Mutating a minibinder against a Thermus thermophilus HPt domain-containing protein

The starting design was a 69-residue minibinder, two helices joined by a short loop, that lay against a helical face of an HPt domain-containing protein from Thermus thermophilus.

Target sequence: MGTRLRKDLSRSRSALMRALKRAEQALEAKDDATALKAGHTIAALAGAILKMVEVVSLEDRIQELEARVKELASARMGPGRKTA

Starting design: MSKREIIRRLRELEERLQSEADSAFDLAEVLKELGEDEEEAEEVEEAGAIIMRTIVFLRERARRLEEEL

Predicted complex (target, then binder):
């Protein structure tokens, strides 16, 4: 994952977490419709946060596995043993 | 919106949030087992905690409305 994309995702996740905390405060509204809306907002924001973390974590694991596959391929061939 | 409709929506939302909380805690455990960044696991757990507090609040509000029927 590119460095700029990782920074953009981290900033978005932090903003979503702040919005989630603000939405939690709205649950205390006297109006039931407003509290319902806050609850739906919490569900949407939490879902977005979980998806972002899941995507980033999966991409990091794929990159790590690719690096390990390359290491294993190199070790299997051995230093100085290459077929032309 | 009627009190019965509000109660129904609160209960439906509570079920949705419970599923998301379960997913959050499962994800946090996977991140810990994989040796992922502790900051990400803690952030997911914090989101899960907010979801759980929301569930408690909505459940209490629904019970209060049911007593008014």
């Amino acid at each position: 994952m590119g460095t700029r994309l990782r920074k953009d995702l981290s900033r978005s996740r932090s903003a979503l977490m702040r919005a989630l905390k603000r939405a939690e405060q709205a649950l205390e509204a006297k109006d039931d419709a407003t509290a319902l809306k806050a609850g739906h907002t919490i569900a949407a924001l939490a879902g977005a946060i979980l998806k972002m973390v899941e995507v980033v974590s999966l991409e990091d694991r794929i990159q790590e596995l690719e690096a390990r596959v390359k290491e294993l391929a190199s070790a299997r061939m051995g230093p100085g043993r290459k077929t032309a | 919106m009627s009190k019965r409709e509000i109660i129904r929506r609160l209960r439906e939302l509570e079920e949705r949030l419970q599923s998301e909380a379960d997913s959050a805690f499962d994800l946090a455990e996977v991140l810990k087992e994989l040796g992922e960044d502790e900051e990400e696991a803690e952030e997911v757990e914090e989101a899960g905690a907010i979801i759980m507090r929301t569930i408690v609040f909505l459940r209490e509000r629904a019970r209060r409305l049911e007593e008014e029927l």

The binder's first helix ran over the target's Asp32, Leu36, Gly39, Ala43, Leu50 and Val53, making mostly nonpolar contacts. The second helix covered the target's Leu20, Leu27, Ile42 and Ala46, with salt bridges along its edge to the target's Arg13, Lys21, Glu24 and Asp32. Nothing was measured in the lab: every structure and every effect described here was a computed prediction. Each trial was built on, and compared with, the best design so far, called the current lead.

Trial 1. E40D shortened a glutamate in the binder's second helix that only grazed the target's Arg13 and Val56. The mutation was predicted to be tolerated, and the starting design remained the current lead. The aspartate formed a salt bridge with the target's Arg13 and touched its Val53, while the binder's Glu43 gained contact with the target's Met17. These additions brought no evident benefit.

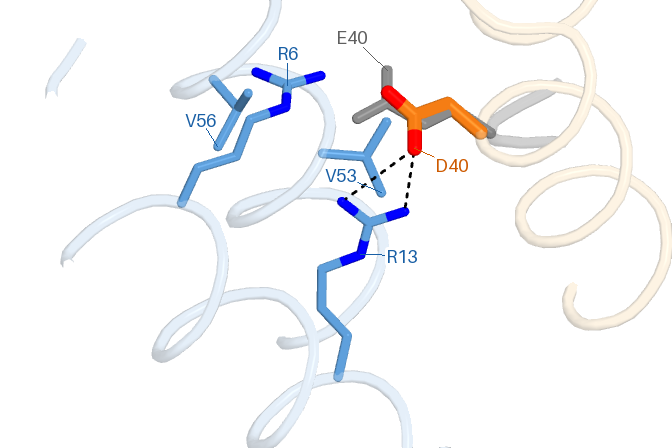
E40D beside the target's Arg13, Val53 and Val56, with the old side chain in gray, the new one in orange and target residues in blue. Dashes in these pictures mark polar contacts in a single prediction; the text goes by what most predictions agree on, which may be fewer bonds.

Trial 2. L31F+I50Q altered both binder helices. Leu31 had brushed the target's Val53 and Ser57, and Ile50 had rested on the target's Leu20 and Glu24. The pair was predicted to be severely damaging and was dropped. The binder could no longer be placed reliably, so there were no new contacts to read. A polar amide may have suited the target's Leu20 poorly, or the phenyl ring may have been too bulky.

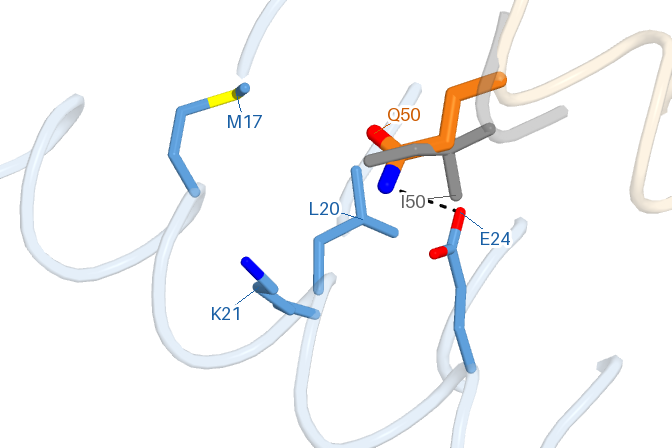
I50Q with the target's Met17, Leu20, Lys21 and Glu24.

Trial 3. L17F put an aromatic ring in the binder's first helix, where leucine had met the target's Ala43. It was predicted to be plainly damaging and was not kept. The ring reached the target's Ile42 as well as Ala43, and contacts shifted as far away as the binder's N-terminus. Small target residues such as Gly39 and Ala43 let helices approach closely, so the ring perhaps disturbed a snug fit.

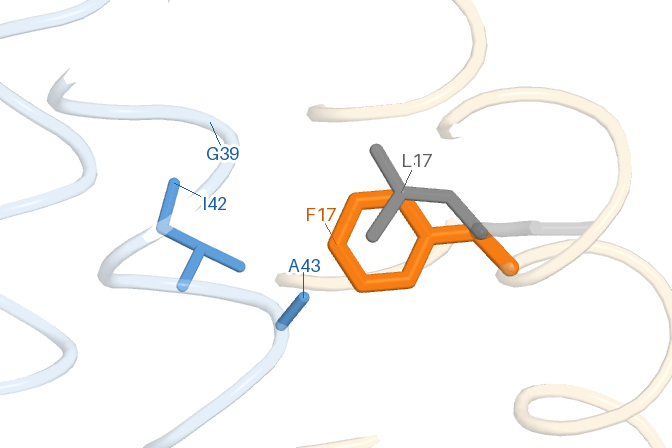
L17F with the target's Gly39, Ile42 and Ala43.

Trial 4. L27A+I50T shrank two hydrophobic binder residues: Leu27, which lay on the target's Leu50 and Val53, and Ile50, which lay on its Leu20 and Glu24. Together they were predicted to be severely damaging, leaving the current lead unchanged. The alanine hardly reached the target's Leu50, whereas the threonine kept both neighbors but offered them less nonpolar surface. Lost hydrophobic burial was a likely cause, though it could not be assigned to either mutation alone.

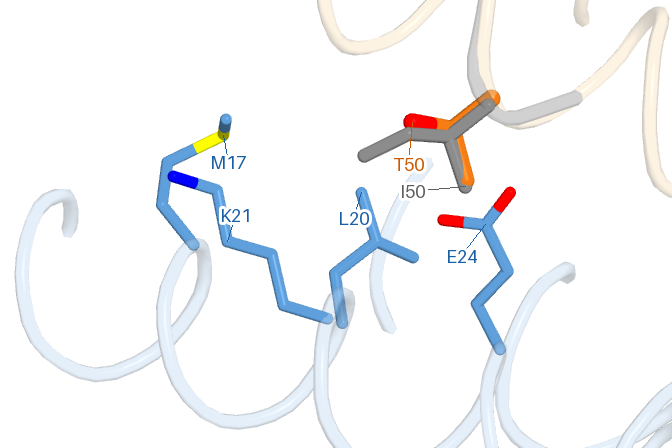
I50T with the target's Met17, Leu20, Lys21 and Glu24.

Trial 5. In R16K+T54N, the binder's Arg16 had leaned on the target's Ala43, and its Thr54 had sat against the target's Leu27 and Ile42. The prediction was again severely damaging, and both mutations were discarded. No trustworthy arrangement of the complex emerged. Asparagine lacks threonine's methyl group and may have fitted badly between two aliphatic side chains, but the lysine could also have contributed.

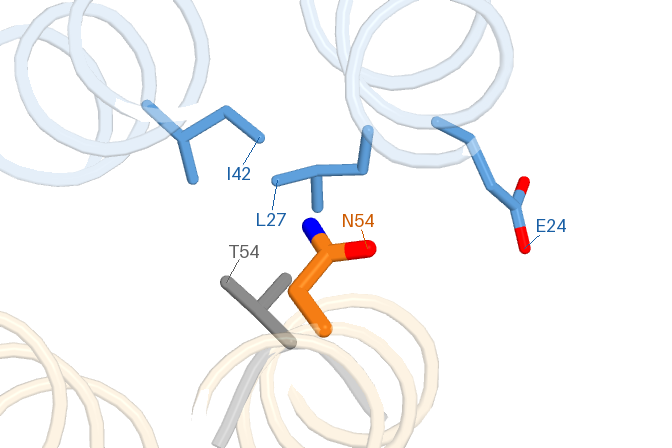
T54N with the target's Glu24, Leu27 and Ile42.

Trial 6. F57V replaced a ring in the binder's second helix that had rested on the target's Leu27 and Glu28. This was predicted to be plainly advantageous, and the variant became the current lead. Valine kept the contact with the target's Leu27 and gave up Glu28, while the binder's Glu36 came against the target's Arg61. The smaller side chain possibly let the helices settle better. The binder's Val44 lost contact with the target's Leu50, as it had in trials 3 and 4, so that loss was a poor guide to outcome.

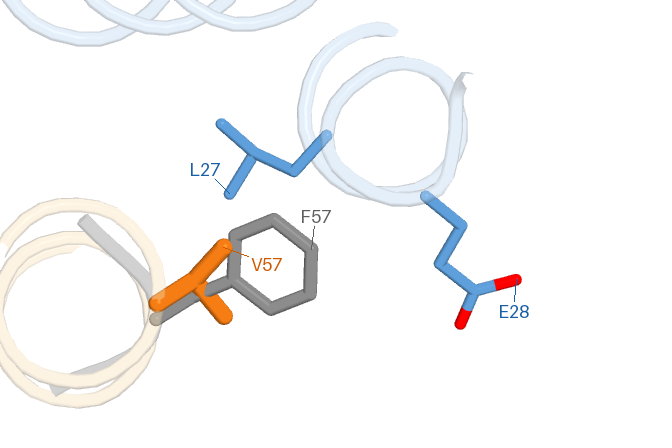
F57V with the target's Leu27 and Glu28.

Trial 7. S23Q lengthened a residue of the binder's first helix that had no persistent contact with the target. The mutation was predicted to be clearly advantageous and joined F57V in the current lead. Glutamine just reached the target's Leu50, and the binder's Glu40 gained contact with the target's Val53. Such modest changes did not fully explain the result; glutamine's greater helix propensity may have helped.

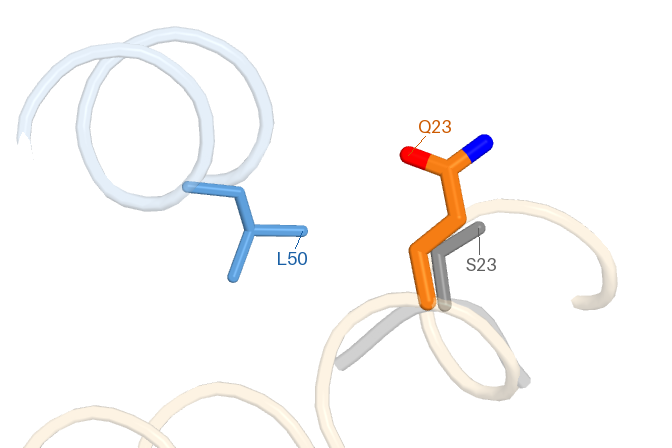
S23Q with the target's Leu50.

Trial 8. E46D shortened a binder glutamate that touched the target's Met17 and formed a salt bridge with its Lys21. The change was predicted to be tolerated but was not adopted. Aspartate lost the bridge and only skimmed the methionine, while the binder's Val30 picked up the target's Leu58. The ion pair therefore seemed dispensable, as exposed ones often are.

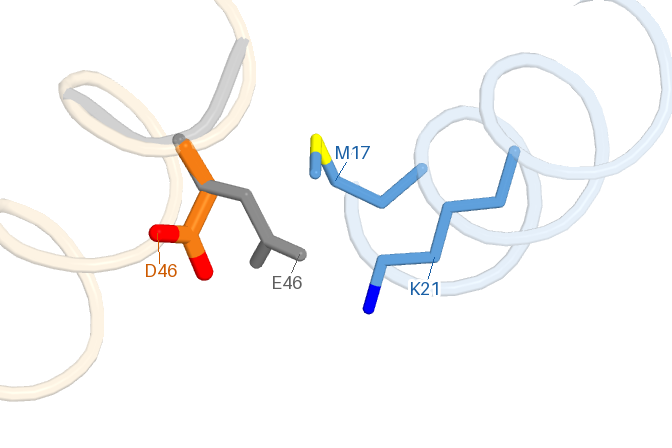
E46D with the target's Met17 and Lys21.

Trial 9. L10W+E40Y introduced two large aromatics into the binder. Leu10 had touched the target's Leu36. Glu40, in the current lead, formed salt bridges with the target's Arg13 and Arg61, hydrogen-bonded to its Ser57 and lay against its Val53. The combination was predicted to be severely damaging and was set aside. Tryptophan contacted the target's Asp32 and Leu36, tyrosine met its Arg13 and Val56 without the old polar bonds, and the binder's Arg64 lost a bridge to the target's Asp32. Excess bulk at one or both sites was a plausible cause.

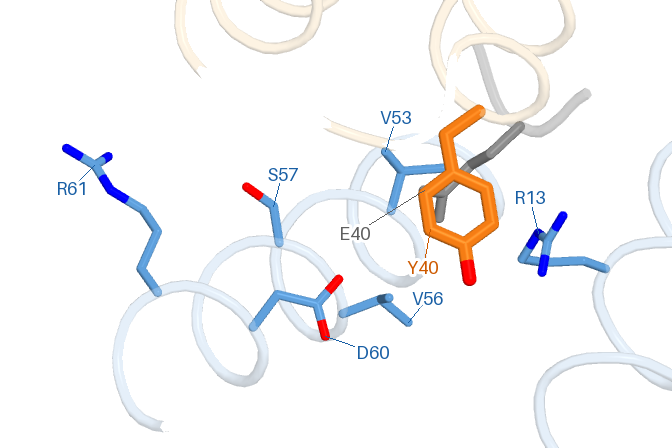
E40Y with the target's Arg13, Val53, Val56, Ser57, Asp60 and Arg61.

Trial 10. L65R placed a positive charge near the binder's C-terminus, where leucine had touched the target's Asp32. It was predicted to be tolerated, and the current lead stood. The new arginine formed a salt bridge with that aspartate, but the binder's Arg64 lost its own, so one ion pair apparently just replaced another.

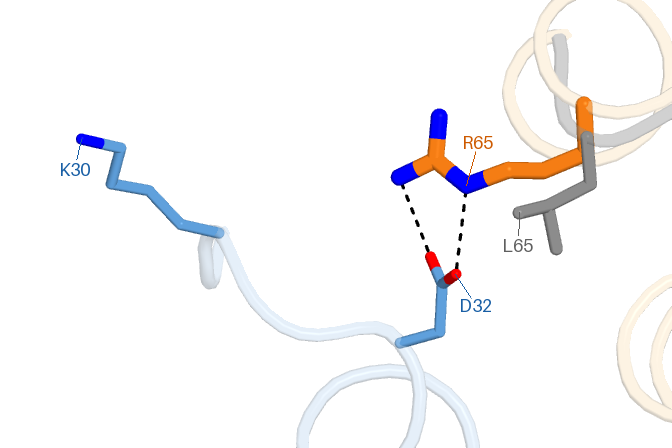
L65R with the target's Lys30 and Asp32.

Trial 11. E36D+E40K changed the binder's loop residue Glu36, which sat near the like-charged Glu64 of the target, and reversed the charge of Glu40, the partner of the target's Arg13, Val53, Ser57 and Arg61. The pair was predicted to be tolerated and was not carried forward. Asp36 took over the bonds to the target's Ser57 and Arg61, though it lay near the target's acidic Asp60. Lys40 bridged to that Asp60 and lay across the target's Val53 and Val56. This patch of mixed charge seemed to accept more than one pairing.

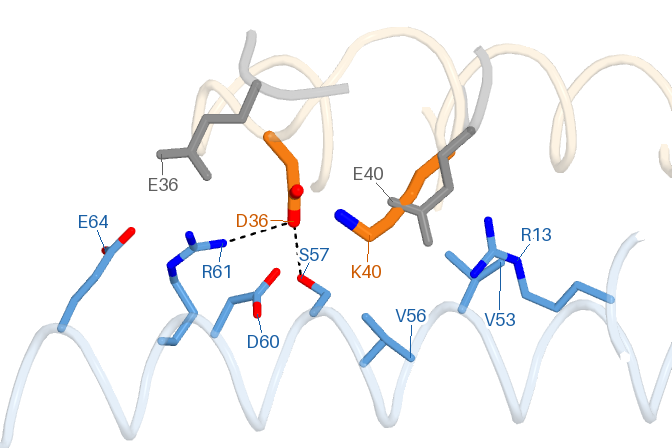
E40K and E36D with the target's Arg13, Val53, Val56, Ser57, Asp60, Arg61 and Glu64.

Trial 12. E36S removed the binder loop's negative charge near the target's Glu64. The predicted effect was neutral, so the glutamate stayed. Serine made no lasting target contact, which suggested that any repulsion here had cost little.

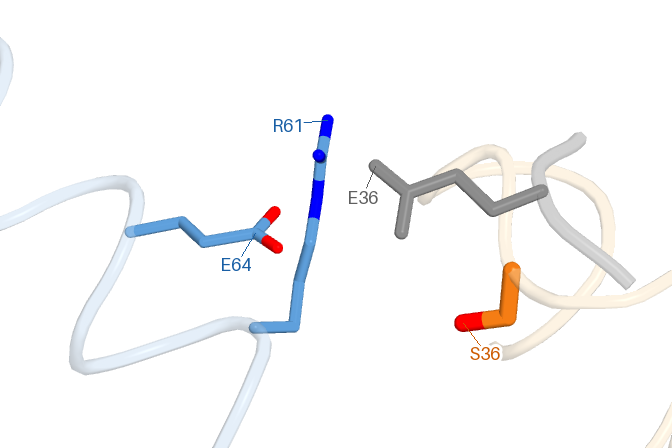
E36S with the target's Arg61 and Glu64.

Trial 13. E40M+E43D changed two acids a turn apart on the binder's second helix. Glu40 had contacted the target's Arg13, Val53, Ser57 and Arg61, while Glu43 had bridged to its Arg13 and touched its Met17. The pair was predicted to be plainly advantageous, and both entered the current lead. Methionine spread over the target's Arg13, Val53 and Val56, aspartate preserved both of Glu43's contacts, and the binder's Glu36 no longer lay close to the target's Glu64. A flexible, uncharged chain may have suited the two valines, but neither mutation was tried alone.

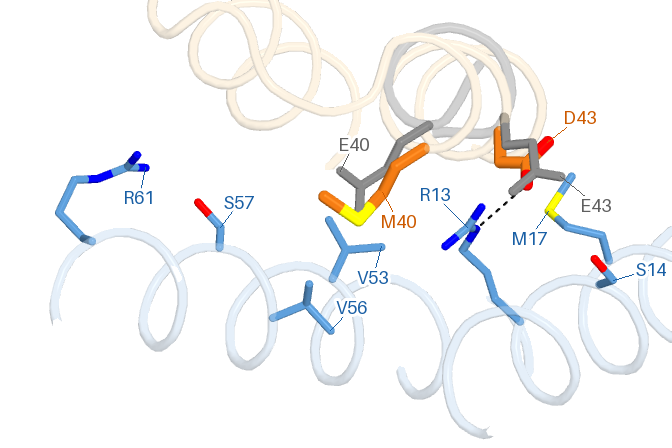
E40M and E43D with the target's Arg13, Met17, Val53, Val56, Ser57 and Arg61.

Trial 14. E39Q neutralized a binder glutamate that only grazed the target's Arg13. It was predicted to be tolerated and was not retained. Glutamine made the same faint contact, so the charge appeared to matter little.

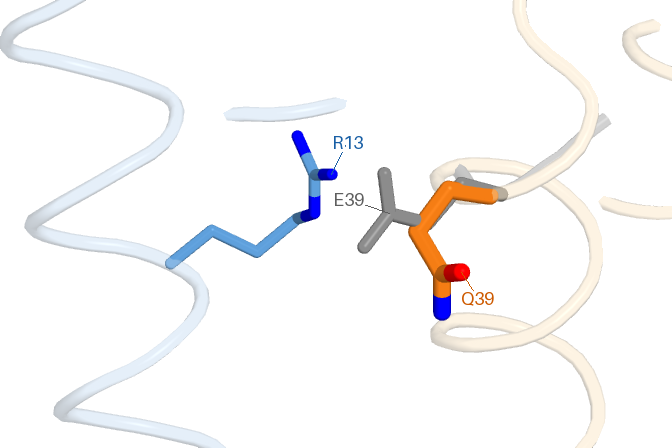
E39Q with the target's Arg13.

Trial 15. R64M replaced the binder's Arg64, which formed a salt bridge with the target's Asp32. The prediction showed no appreciable change, and the current lead was kept. Methionine found no stable partner on the target. The binder's Arg61 also paired with that aspartate, which may have made the second bridge redundant.

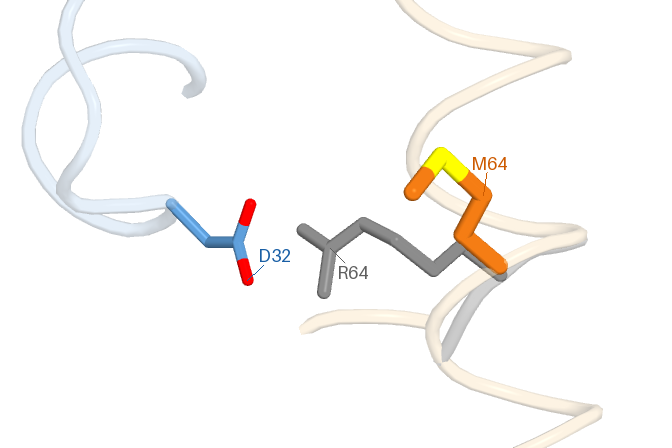
R64M with the target's Asp32.

Trial 16. R64W exchanged the same binder arginine, and its bridge to the target's Asp32, for an indole ring. This too was predicted to be tolerated, without displacing the current lead. Tryptophan made no consistent target contact, suggesting a peripheral position with room to spare.

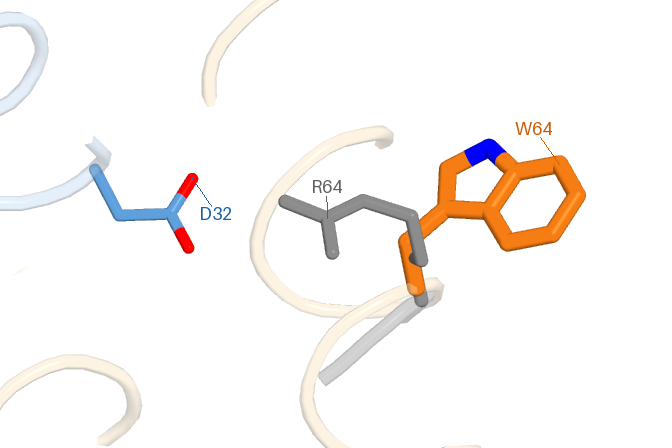
R64W with the target's Asp32.

Trial 17. Q23E put a charge on the binder's Gln23, which lightly touched the target's Leu50. The mutation was predicted to be tolerated, and glutamine was retained. Glutamate lay more fully against that leucine, so length or helix propensity probably mattered more here than charge.

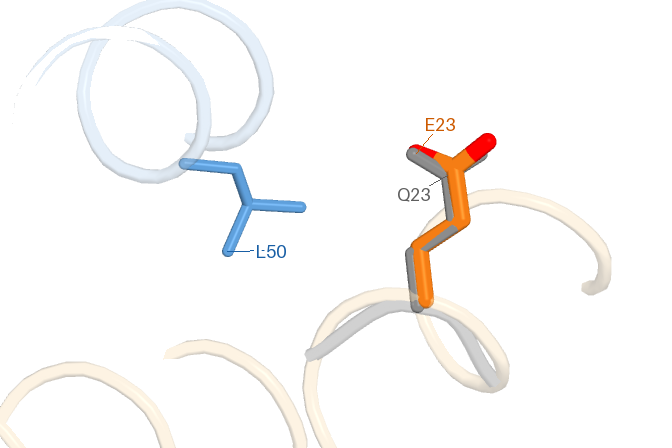
Q23E with the target's Leu50.

The best design overall came from trial 13 and carried S23Q+E40M+E43D+F57V. It was predicted to be far better than the starting design, and its interface was modelled with confidence.

Final design: MSKREIIRRLRELEERLQSEADQAFDLAEVLKELGEDEEMAEDVEEAGAIIMRTIVVLRERARRLEEEL

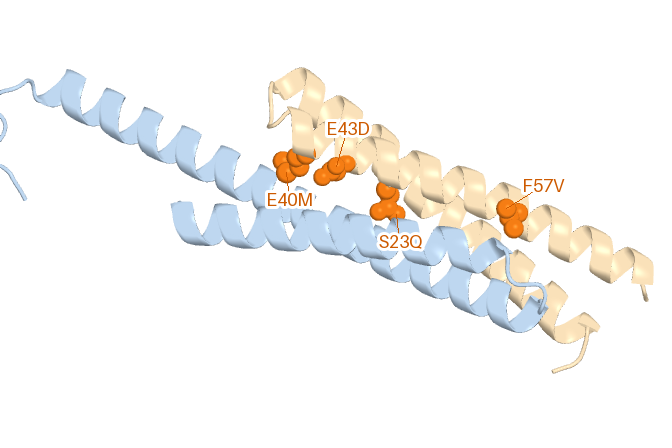
The final complex, with the target in pale blue, the binder in pale orange and the side chains that differ from the start as orange spheres.

Against this target, the predictions favored a close-fitting interface of mostly moderate-sized nonpolar side chains. On the binder's first helix, Leu10, Leu13 and Leu17 covered the target from Leu36 to Ala43, and Leu27 and Leu31 covered its Leu50 and Val53 patch. On the second, Ile50, Ile51 and Thr54 met the target's Leu20, Ala46, Leu27 and Ile42. The predictions preferred valine to phenylalanine at binder position 57, a longer glutamine or glutamate at 23, and methionine at 40 together with aspartate at 43.

Salt bridges from the binder's Asp43, Arg53 and Arg61 to the target's Arg13, Glu24 and Asp32 persisted in the final model, although their necessity was not tested. Binder positions 36, 39, 46, 64 and 65 accepted the substitutions tried, and adding or removing a charge at these edges made little predicted difference. The predictions argued against phenylalanine at binder position 17. With less certainty, because the mutations came in pairs, they also argued against large aromatics at 10, 31 and 40, alanine at 27, lysine at 16, and more polar residues at 50 and 54.